A binder for this site has to satisfy two kinds of chemistry at once. The target, a bacterial GIY-YIG domain-containing protein, presents nonpolar side chains that water solvates poorly, alongside charged and polar loop residues that need partners if they are buried. The binder here is a nanobody.

Target sequence: MARGGYTYIMTNKAHGVLYIGVTANLAARVLQHRNGTGSTFCKRYGLTCLVLVEPHDDMTLAIARKKALKVWKREWKIRLIEGSNPDWRDLSDLIA

Starting nanobody: EVQLVESGGGLVQAGGSLRLSCVASGISISKTLLAWYRQPPGNERDWVATIYRSTTSYADSVKGRFTVSRDNAKNTLYLQMNSLEPEDTATYYCWDLAHAIWGQGTLVTVSS

Co-folded model of the target and the binder:
Amino acid sequence: MARGGYTYIMTNKAHGVLYIGVTANLAARVLQHRNGTGSTFCKRYGLTCLVLVEPHDDMTLAIARKKALKVWKREWKIRLIEGSNPDWRDLSDLIA
Amino acid sequence: EVQLVESGGGLVQAGGSLRLSCVASGISISKTLLAWYRQPPGNERDWVATIYRSTTSYADSVKGRFTVSRDNAKNTLYLQMNSLEPEDTATYYCWDLAHAIWGQGTLVTVSS
Repeated sequence: MARGGYTYIMTNKAHGVLYIGVTANLAARVLQHRNGTGSTFCKRYGLTCLVLVEPHDDMTLAIARKKALKVWKREWKIRLIEGSNPDWRDLSDLIA
Repeated sequence: EVQLVESGGGLVQAGGSLRLSCVASGISISKTLLAWYRQPPGNERDWVATIYRSTTSYADSVKGRFTVSRDNAKNTLYLQMNSLEPEDTATYYCWDLAHAIWGQGTLVTVSS
């Protein structure tokens, strides 16, 4: 079982404000976002919906992916989300 | 304990078909997002397909050739791979978002 990192995207609604994050512990980080302690940006804009999760073999890979995604056009990030989560479902409800 | 076990890999000629299985224990596959990833030799794992509730999604490289499905009664995720190409050669893994766990992988080799 690989230990690694996660690149993820939070939003407030379909086609809403997007926040790209990384974490080694997805469950803990999502809880922080839902409680308003995860990011001042996410708290300010009410970004509580987890809409994309990308697992990686380690945090170095996850960080590199975040850096790449941050320079993508908004339309490309939306297509990425919709490619795996076309309904913009909040995936945080699934995390054990 | 939650476990995922992939099977069904093997050697297949280009243009052929193969069906992979991922049997889950300790969880109900109907309550999570399940995905297939693949790791070509010497490369990172790449996303292949996702199934969540009634929605399926595919990487562009496999659309129209691969189909993900599940059988809740058997607690099993499937990947039907058609029109296989040498570039599909990889170890295929299933992944459960809810528990952040992987299976052990099953090797698919596509020869020309």

Both chains are numbered sequentially, so nanobody positions follow no antibody numbering scheme. Every structure and every effect on binding below is computed, not measured. Each variant makes one or more changes to the running best, initially the starting nanobody, and is compared with it.

## Positions 33, 55 and 57

Are Leu33Met, Thr55Arg and Ser57Glu together predicted to weaken or strengthen binding?

Result: To weaken it greatly. In the starting nanobody, Leu33 of CDR1 grazes target Leu91 and Leu94. In CDR2, Thr55 rests on target Pro86 and hydrogen-bonds to Asp87, while Ser57 meets target Ser84 and hydrogen-bonds to the Gly83 backbone. Longer side chains may crowd this loop, but the variant has no reliable docked structure, and no single change can be blamed.

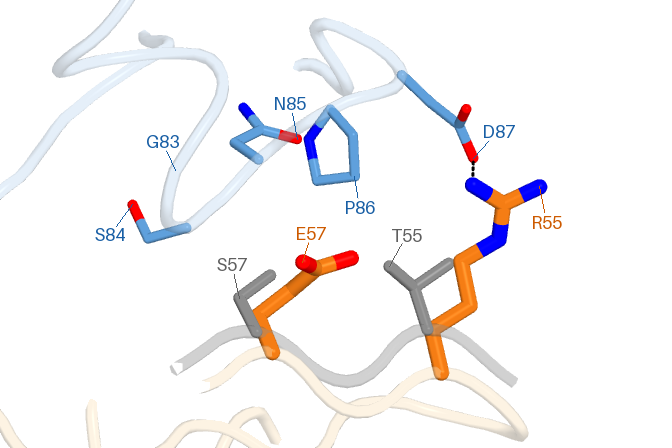
Ser57Glu and Thr55Arg near target residues Gly83 to Asp87, with old side chains gray, new ones orange and target residues blue. Dashes in these pictures mark polar contacts in a single prediction; some don't hold up in repeat predictions, and the text doesn't count them.

## Position 98

Should we expect the Ala98Ser variant to bind less or more avidly?

Result: Much less avidly, by prediction. Ala98 in CDR3 makes a backbone-to-backbone hydrogen bond with Ala96, the target's last residue. Serine could make the same bond, so the contacts do not explain why the variant cannot be placed with confidence.

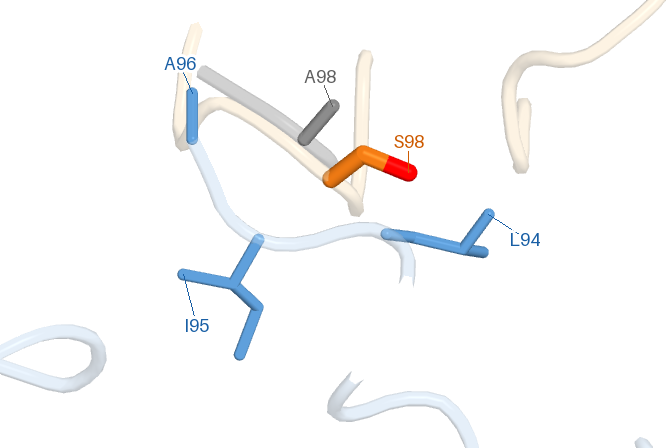
Ala98Ser, laid onto the earlier design's pose, beside target Leu94, Ile95 and Ala96.

## Position 52

Does Tyr52Val sacrifice predicted binding strength?

Result: No, predicted strength improves, and this variant becomes the running best. Tyr52 in CDR2 lies against target Arg89 and Leu94, whereas valine keeps only Arg89. Binder Leu97 now reaches Leu94 and framework Trp47 adds target Gly83 to its Ser84 contact, although Ser57 loses its hydrogen bond. Removing the bulky ring may let the surfaces settle together.

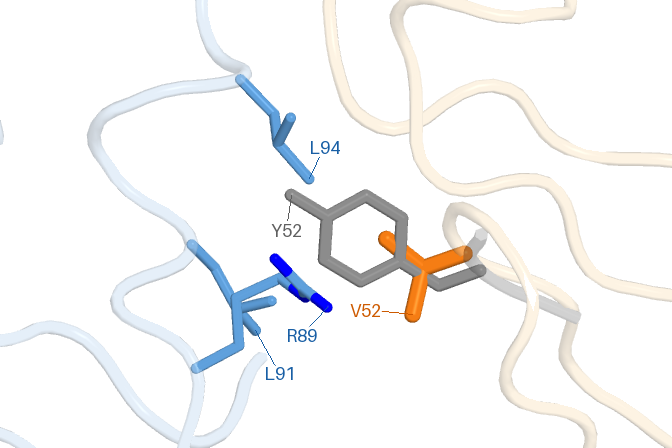
Tyr52Val among target Arg89, Leu91 and Leu94.

## Positions 31, 98 and 100

Does a variant with Lys31Glu, Ala98Val and Ala100Tyr hold the target more tightly in the model?

Result: Seemingly not; its predicted grip loosens greatly. Lys31 in CDR1 only brushes target Leu94, Ala100 in CDR3 brushes target Tyr6, and Ala98 supplies the backbone bond. No dependable pose emerges, so the charge reversal cannot be separated from the two gains in bulk.

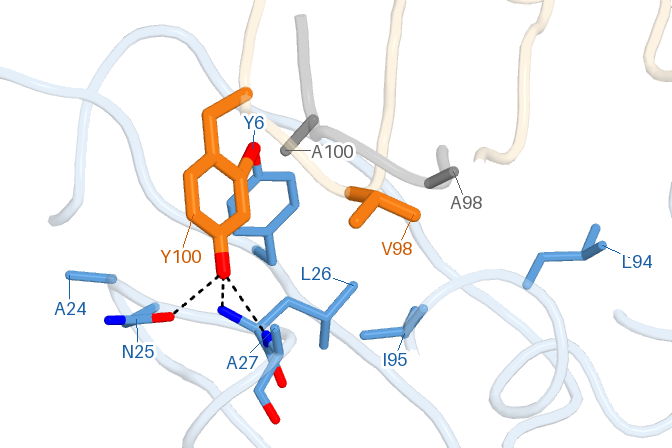
Ala100Tyr and Ala98Val with target Tyr6, Leu26, Leu94 and Ile95.

## Position 97

Is the Leu97Val variant expected to bind less well than the running best?

Result: Yes, far less well in the prediction. Leu97 in CDR3 sits against a nonpolar cluster of target Val53, Leu91 and Leu94. Valine is also nonpolar, but it is shorter and branches next to the backbone, so it probably cannot span the cluster. No convincing complex forms.

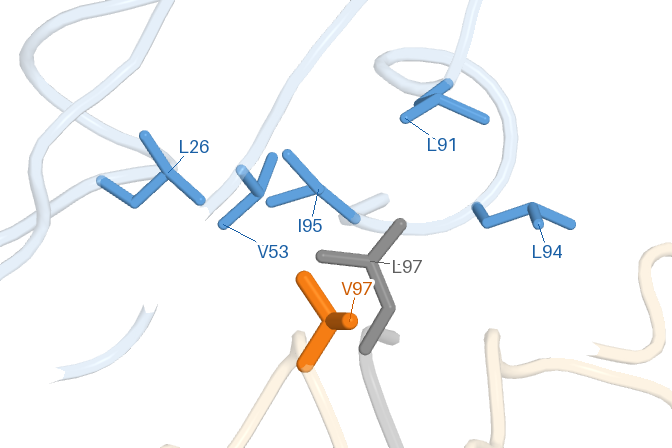
Leu97Val facing target Val53, Leu91 and Leu94.

## Positions 33, 57 and 98

Would you expect Leu33Val, Ser57Gln and Ala98Gln together to keep, gain or lose binding?

Result: They are predicted to lose a great deal. In the running best, Leu33 contacts target Leu91, Ser57 contacts target Ser84, and Ala98 bonds to target Ala96. Shortening the first or lengthening the others could spoil the fit, but without a trustworthy pose the cause stays open.

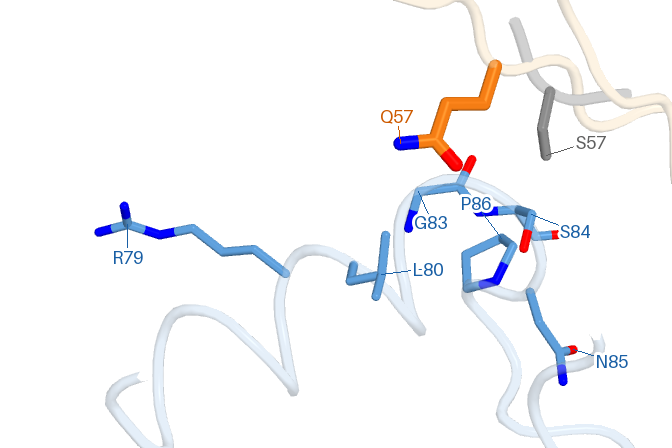
Ser57Gln beside target Gly83, Ser84, Asn85 and Pro86.

## Positions 97 and 101

Do Leu97Ala and Ile101Met weaken or strengthen the modelled binding?

Result: They weaken the modelled binding sharply, leaving no credible pose. Ile101 in CDR3 has no stable target contact, while alanine at 97 removes most of the side chain that meets the nonpolar cluster. Given the valine result, position 97 is the likelier cause, though this pair cannot prove it.

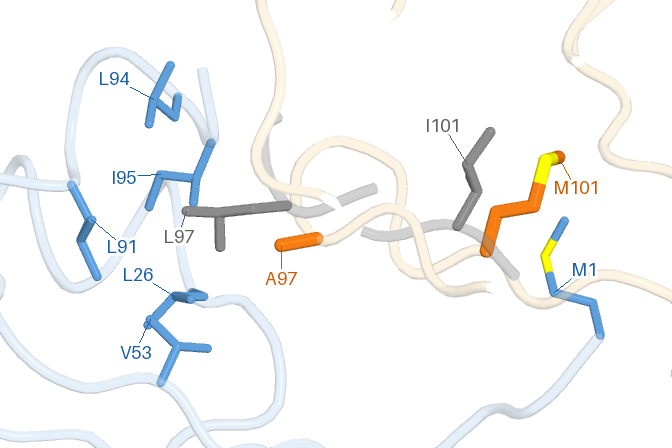
Leu97Ala and Ile101Met with target Met1, Val53, Leu91 and Leu94.

## Position 95

Is the Trp95Tyr variant predicted to bind less or more avidly?

Result: Far less avidly in the model. Trp95 in CDR3 covers target Val53 and Pro55. Tyrosine remains aromatic, but its smaller ring and polar hydroxyl may be a poor substitute on this nonpolar strand. The docking becomes uncertain.

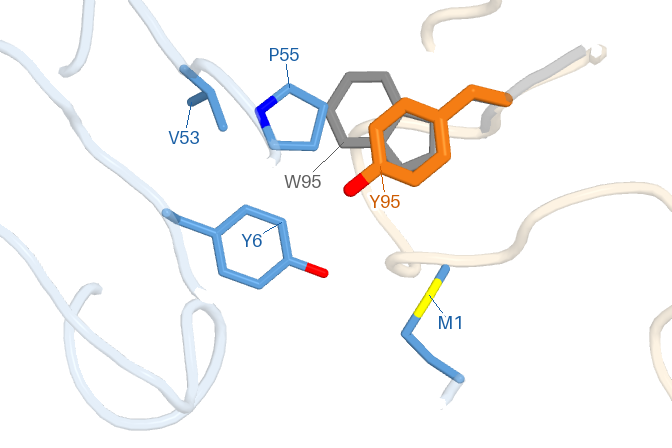
Trp95Tyr, laid onto the earlier design's pose, near target Tyr6, Val53 and Pro55.

## Position 100

Does Ala100Leu sacrifice computed binding strength?

Result: No, computed strength is about preserved, and the change is not kept. Where alanine skims target Tyr6, leucine nestles against Tyr6 and Leu26, and binder Leu97 adds target Ile95. The chemistry suits, yet more contact brings no clear gain.

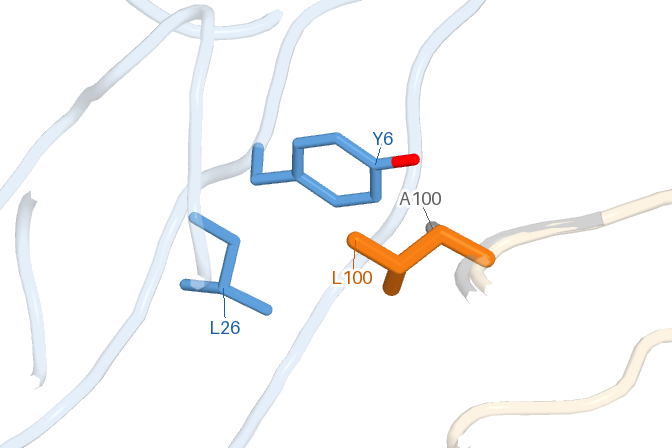
Ala100Leu beside target Tyr6 and Leu26.

## Positions 98, 99 and 100

Does a variant with Ala98Ser, His99Tyr and Ala100Leu hold on more tightly in the prediction?

Result: Seemingly yes; its predicted grip tightens, and it becomes the running best. Ser98 keeps the backbone bond to target Ala96 and adds a hydrogen bond to the Leu94 backbone. Tyr99 leans on Ala96, as histidine did, and Leu100 meets target Tyr6 and Leu26.

Alone, Ala98Ser fared very badly in the starting nanobody, and Ala100Leu was neutral. Tyr99 is untested alone, so the credit belongs to the combination. A change's effect can depend on its surroundings.

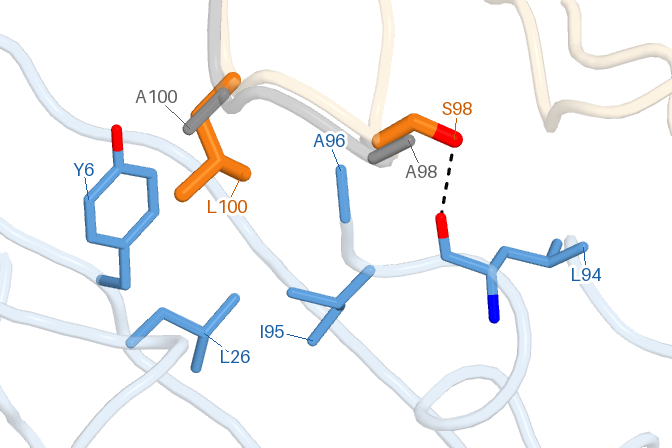
Ala98Ser and Ala100Leu with target Tyr6, Leu26, Leu94, Ile95 and Ala96.

## Position 53

Should the Arg53Ile variant be expected to bind less well?

Result: Yes, much less well by computation. Arg53 in CDR2 lies against target Arg89, putting two positive charges close together. Isoleucine removes that repulsion, yet no well-defined complex results. Perhaps this position needs a long, flexible side chain with a water-friendly tip.

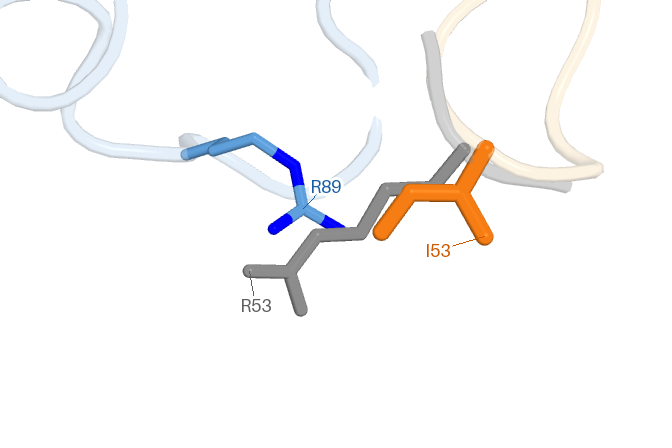
Arg53Ile, laid onto the earlier design's pose, near target Arg89.

## Position 57

Is the Ser57Asn variant expected to keep, gain or lose binding?

Result: It is expected to lose binding. Asparagine contacts target Gly83 instead of Ser84. Binder Trp47 also loses Ser84, and Thr55 loses its hydrogen bond to target Asp87. The larger side chain seems to nudge its neighbors out of position.

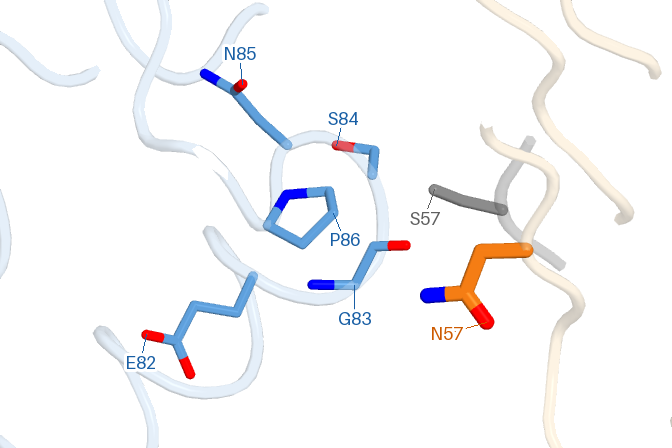
Ser57Asn alongside target residues Glu82 to Pro86.

## Position 100

Does Leu100Trp weaken or strengthen predicted binding?

Result: Predicted binding weakens greatly. Tryptophan keeps target Tyr6 and Leu26 and adds Ala27, while binder Ser57 gains a hydrogen bond to the target's Ser84 backbone. However, binder Leu97 loses target Leu91. The large ring may pry CDR3 away from a more valuable contact.

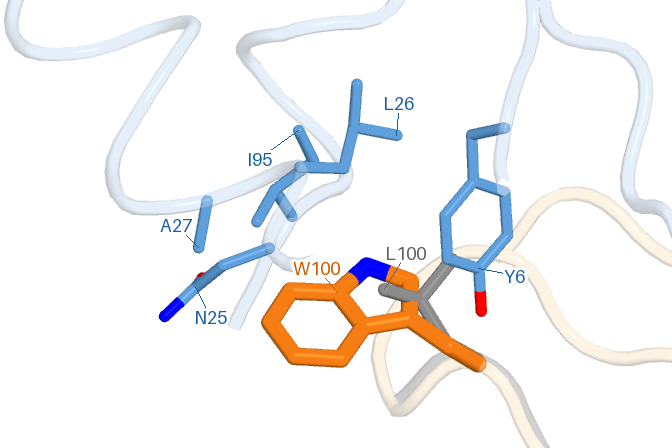
Leu100Trp near target Tyr6, Leu26 and Ala27.

## Position 31

Does the Lys31Arg variant bind less or more avidly in the model?

Result: About equally avidly in the model, so Lys31 stays. Both side chains are long and positive, and both make only glancing contact with target Leu94.

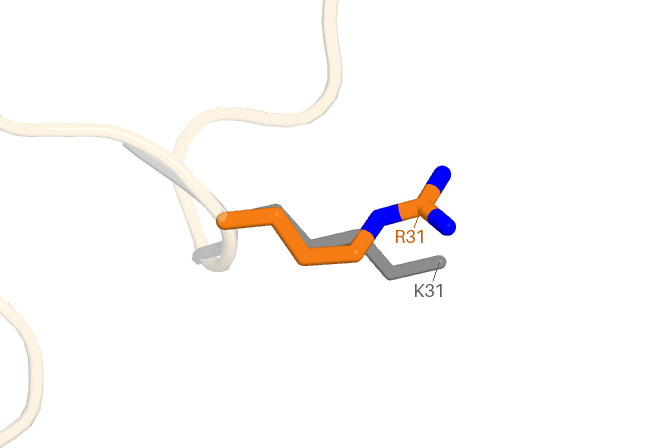
Lys31Arg, with no target residue close enough to be drawn.

## Position 101

Is Ile101Asn predicted to sacrifice binding strength?

Result: No, predicted strength is roughly preserved, and Ile101 stays. Neither residue has a lasting target contact, which probably explains why a polar replacement is tolerated. Binder Leu97 picks up target Ile95 without evident benefit.

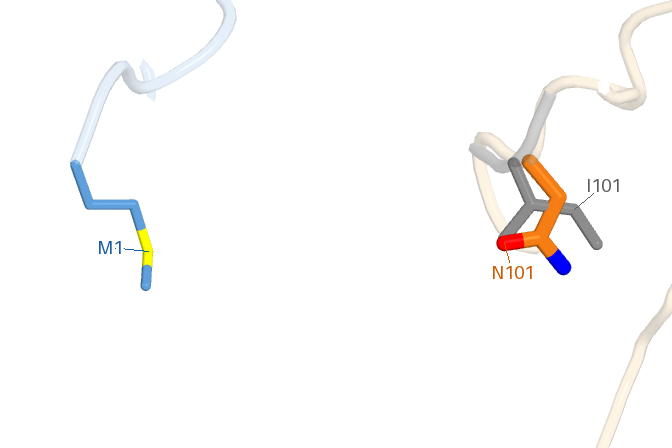
Ile101Asn near target Met1.

## Positions 33 and 99

Does a variant with Leu33Ala and Tyr99Val have a tighter modelled hold?

Result: Seemingly not; the modelled hold is far looser. Position 33 gives up target Leu91 and only grazes Leu94, and position 99 lets go of target Ala96. Binder Leu97 loses Leu94, and the salt bridge from framework Arg45 to target Asp57 disappears. Both changes remove bulk, and either could unsettle the interface.

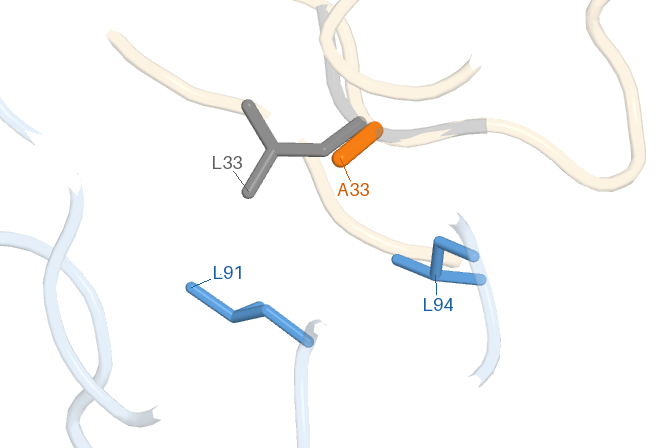
Leu33Ala opposite target Leu91 and Leu94.

## Positions 55 and 98

Is a variant with Thr55Arg and Ser98Thr predicted to bind less well?

Result: Yes, the prediction is weaker. Arg55 still meets target Pro86 and turns the Asp87 hydrogen bond into a salt bridge. Thr98 keeps both hydrogen bonds and presses against target Leu94 and Ala96, while binder Leu97 adds target Ile95. These apparent gains do not explain the loss, and neither change is isolated.

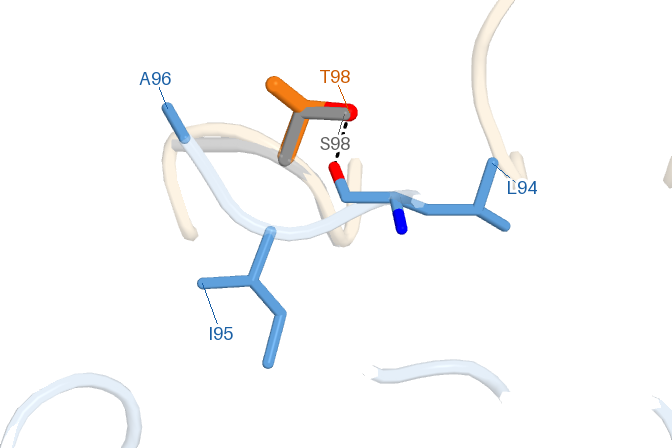
Ser98Thr beside target Leu94, Ile95 and Ala96.

## Positions 53 and 56

Would you expect Arg53Lys with Thr56Leu to keep, gain or lose binding?

Result: The pair is predicted to gain binding and becomes the running best. Lys53, like arginine, lies against target Arg89 despite their like charges. Position 56 in CDR2 has no consistent target contact before or after. The contacts thus reveal neither the reason nor which change matters.

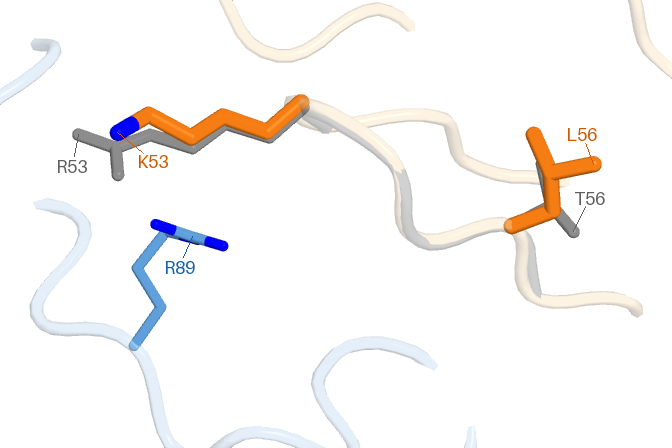
Arg53Lys and Thr56Leu with target Arg89.

## Position 98

Is Ser98Gly predicted to weaken or strengthen binding?

Result: Neither; predicted binding is about steady, so Ser98 stays. Glycine loses the hydrogen bond to target Leu94 but keeps the backbone bond to Ala96, and binder Leu97 gains target Ile95. The serine hydroxyl appears dispensable here.

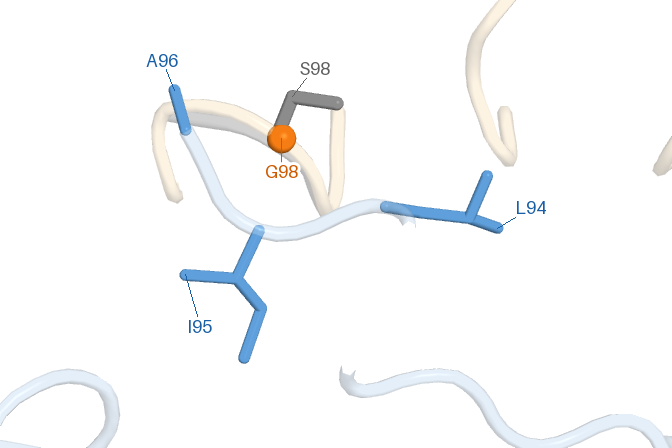
Ser98Gly next to target Leu94, Ile95 and Ala96.

## What this target wants

The best design overall carries Tyr52Val, Arg53Lys, Thr56Leu, Ala98Ser, His99Tyr and Ala100Leu. It is predicted to bind far better than the starting nanobody, with a confidently modelled interface.

Final nanobody: EVQLVESGGGLVQAGGSLRLSCVASGISISKTLLAWYRQPPGNERDWVATIVKSTLSYADSVKGRFTVSRDNAKNTLYLQMNSLEPEDTATYYCWDLSYLIWGQGTLVTVSS

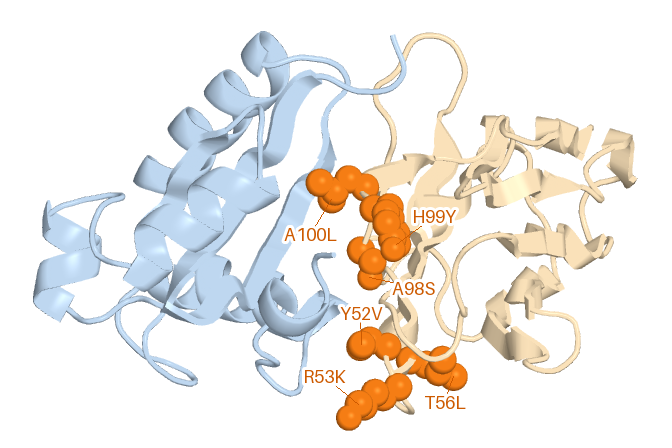
The final complex, with the target pale blue, the binder pale orange and side chains that differ from the start as orange spheres.

The predictions favor a well-filled nonpolar center: binder Trp95 over target Val53 and Pro55, and binder Leu97 against target Val53, Leu91 and Leu94. They favor a small residue at 98, its backbone bonded to target Ala96. Binder Leu33 and Tyr99 flank this center, and shrinking both together is costly. Position 100 accommodates alanine or leucine.

In CDR2, the predictions favor valine over tyrosine at 52, a long, positive side chain at 53, and small polar Thr55 and Ser57 against the target's loop. The framework contacts remain untested: binder Tyr37 and Trp102 on target Pro55, Glu44 on target Leu61, Arg45 with target Asp57, and Trp47 on target Gly83 and Ser84. Peripheral positions 31 and 101 tolerate the single changes tried.

The predictions discourage smaller side chains at 95 or 97, isoleucine at 53, extra bulk at 57 and tryptophan at 100. Added contacts alone are a poor guide, especially when they come at the center's expense.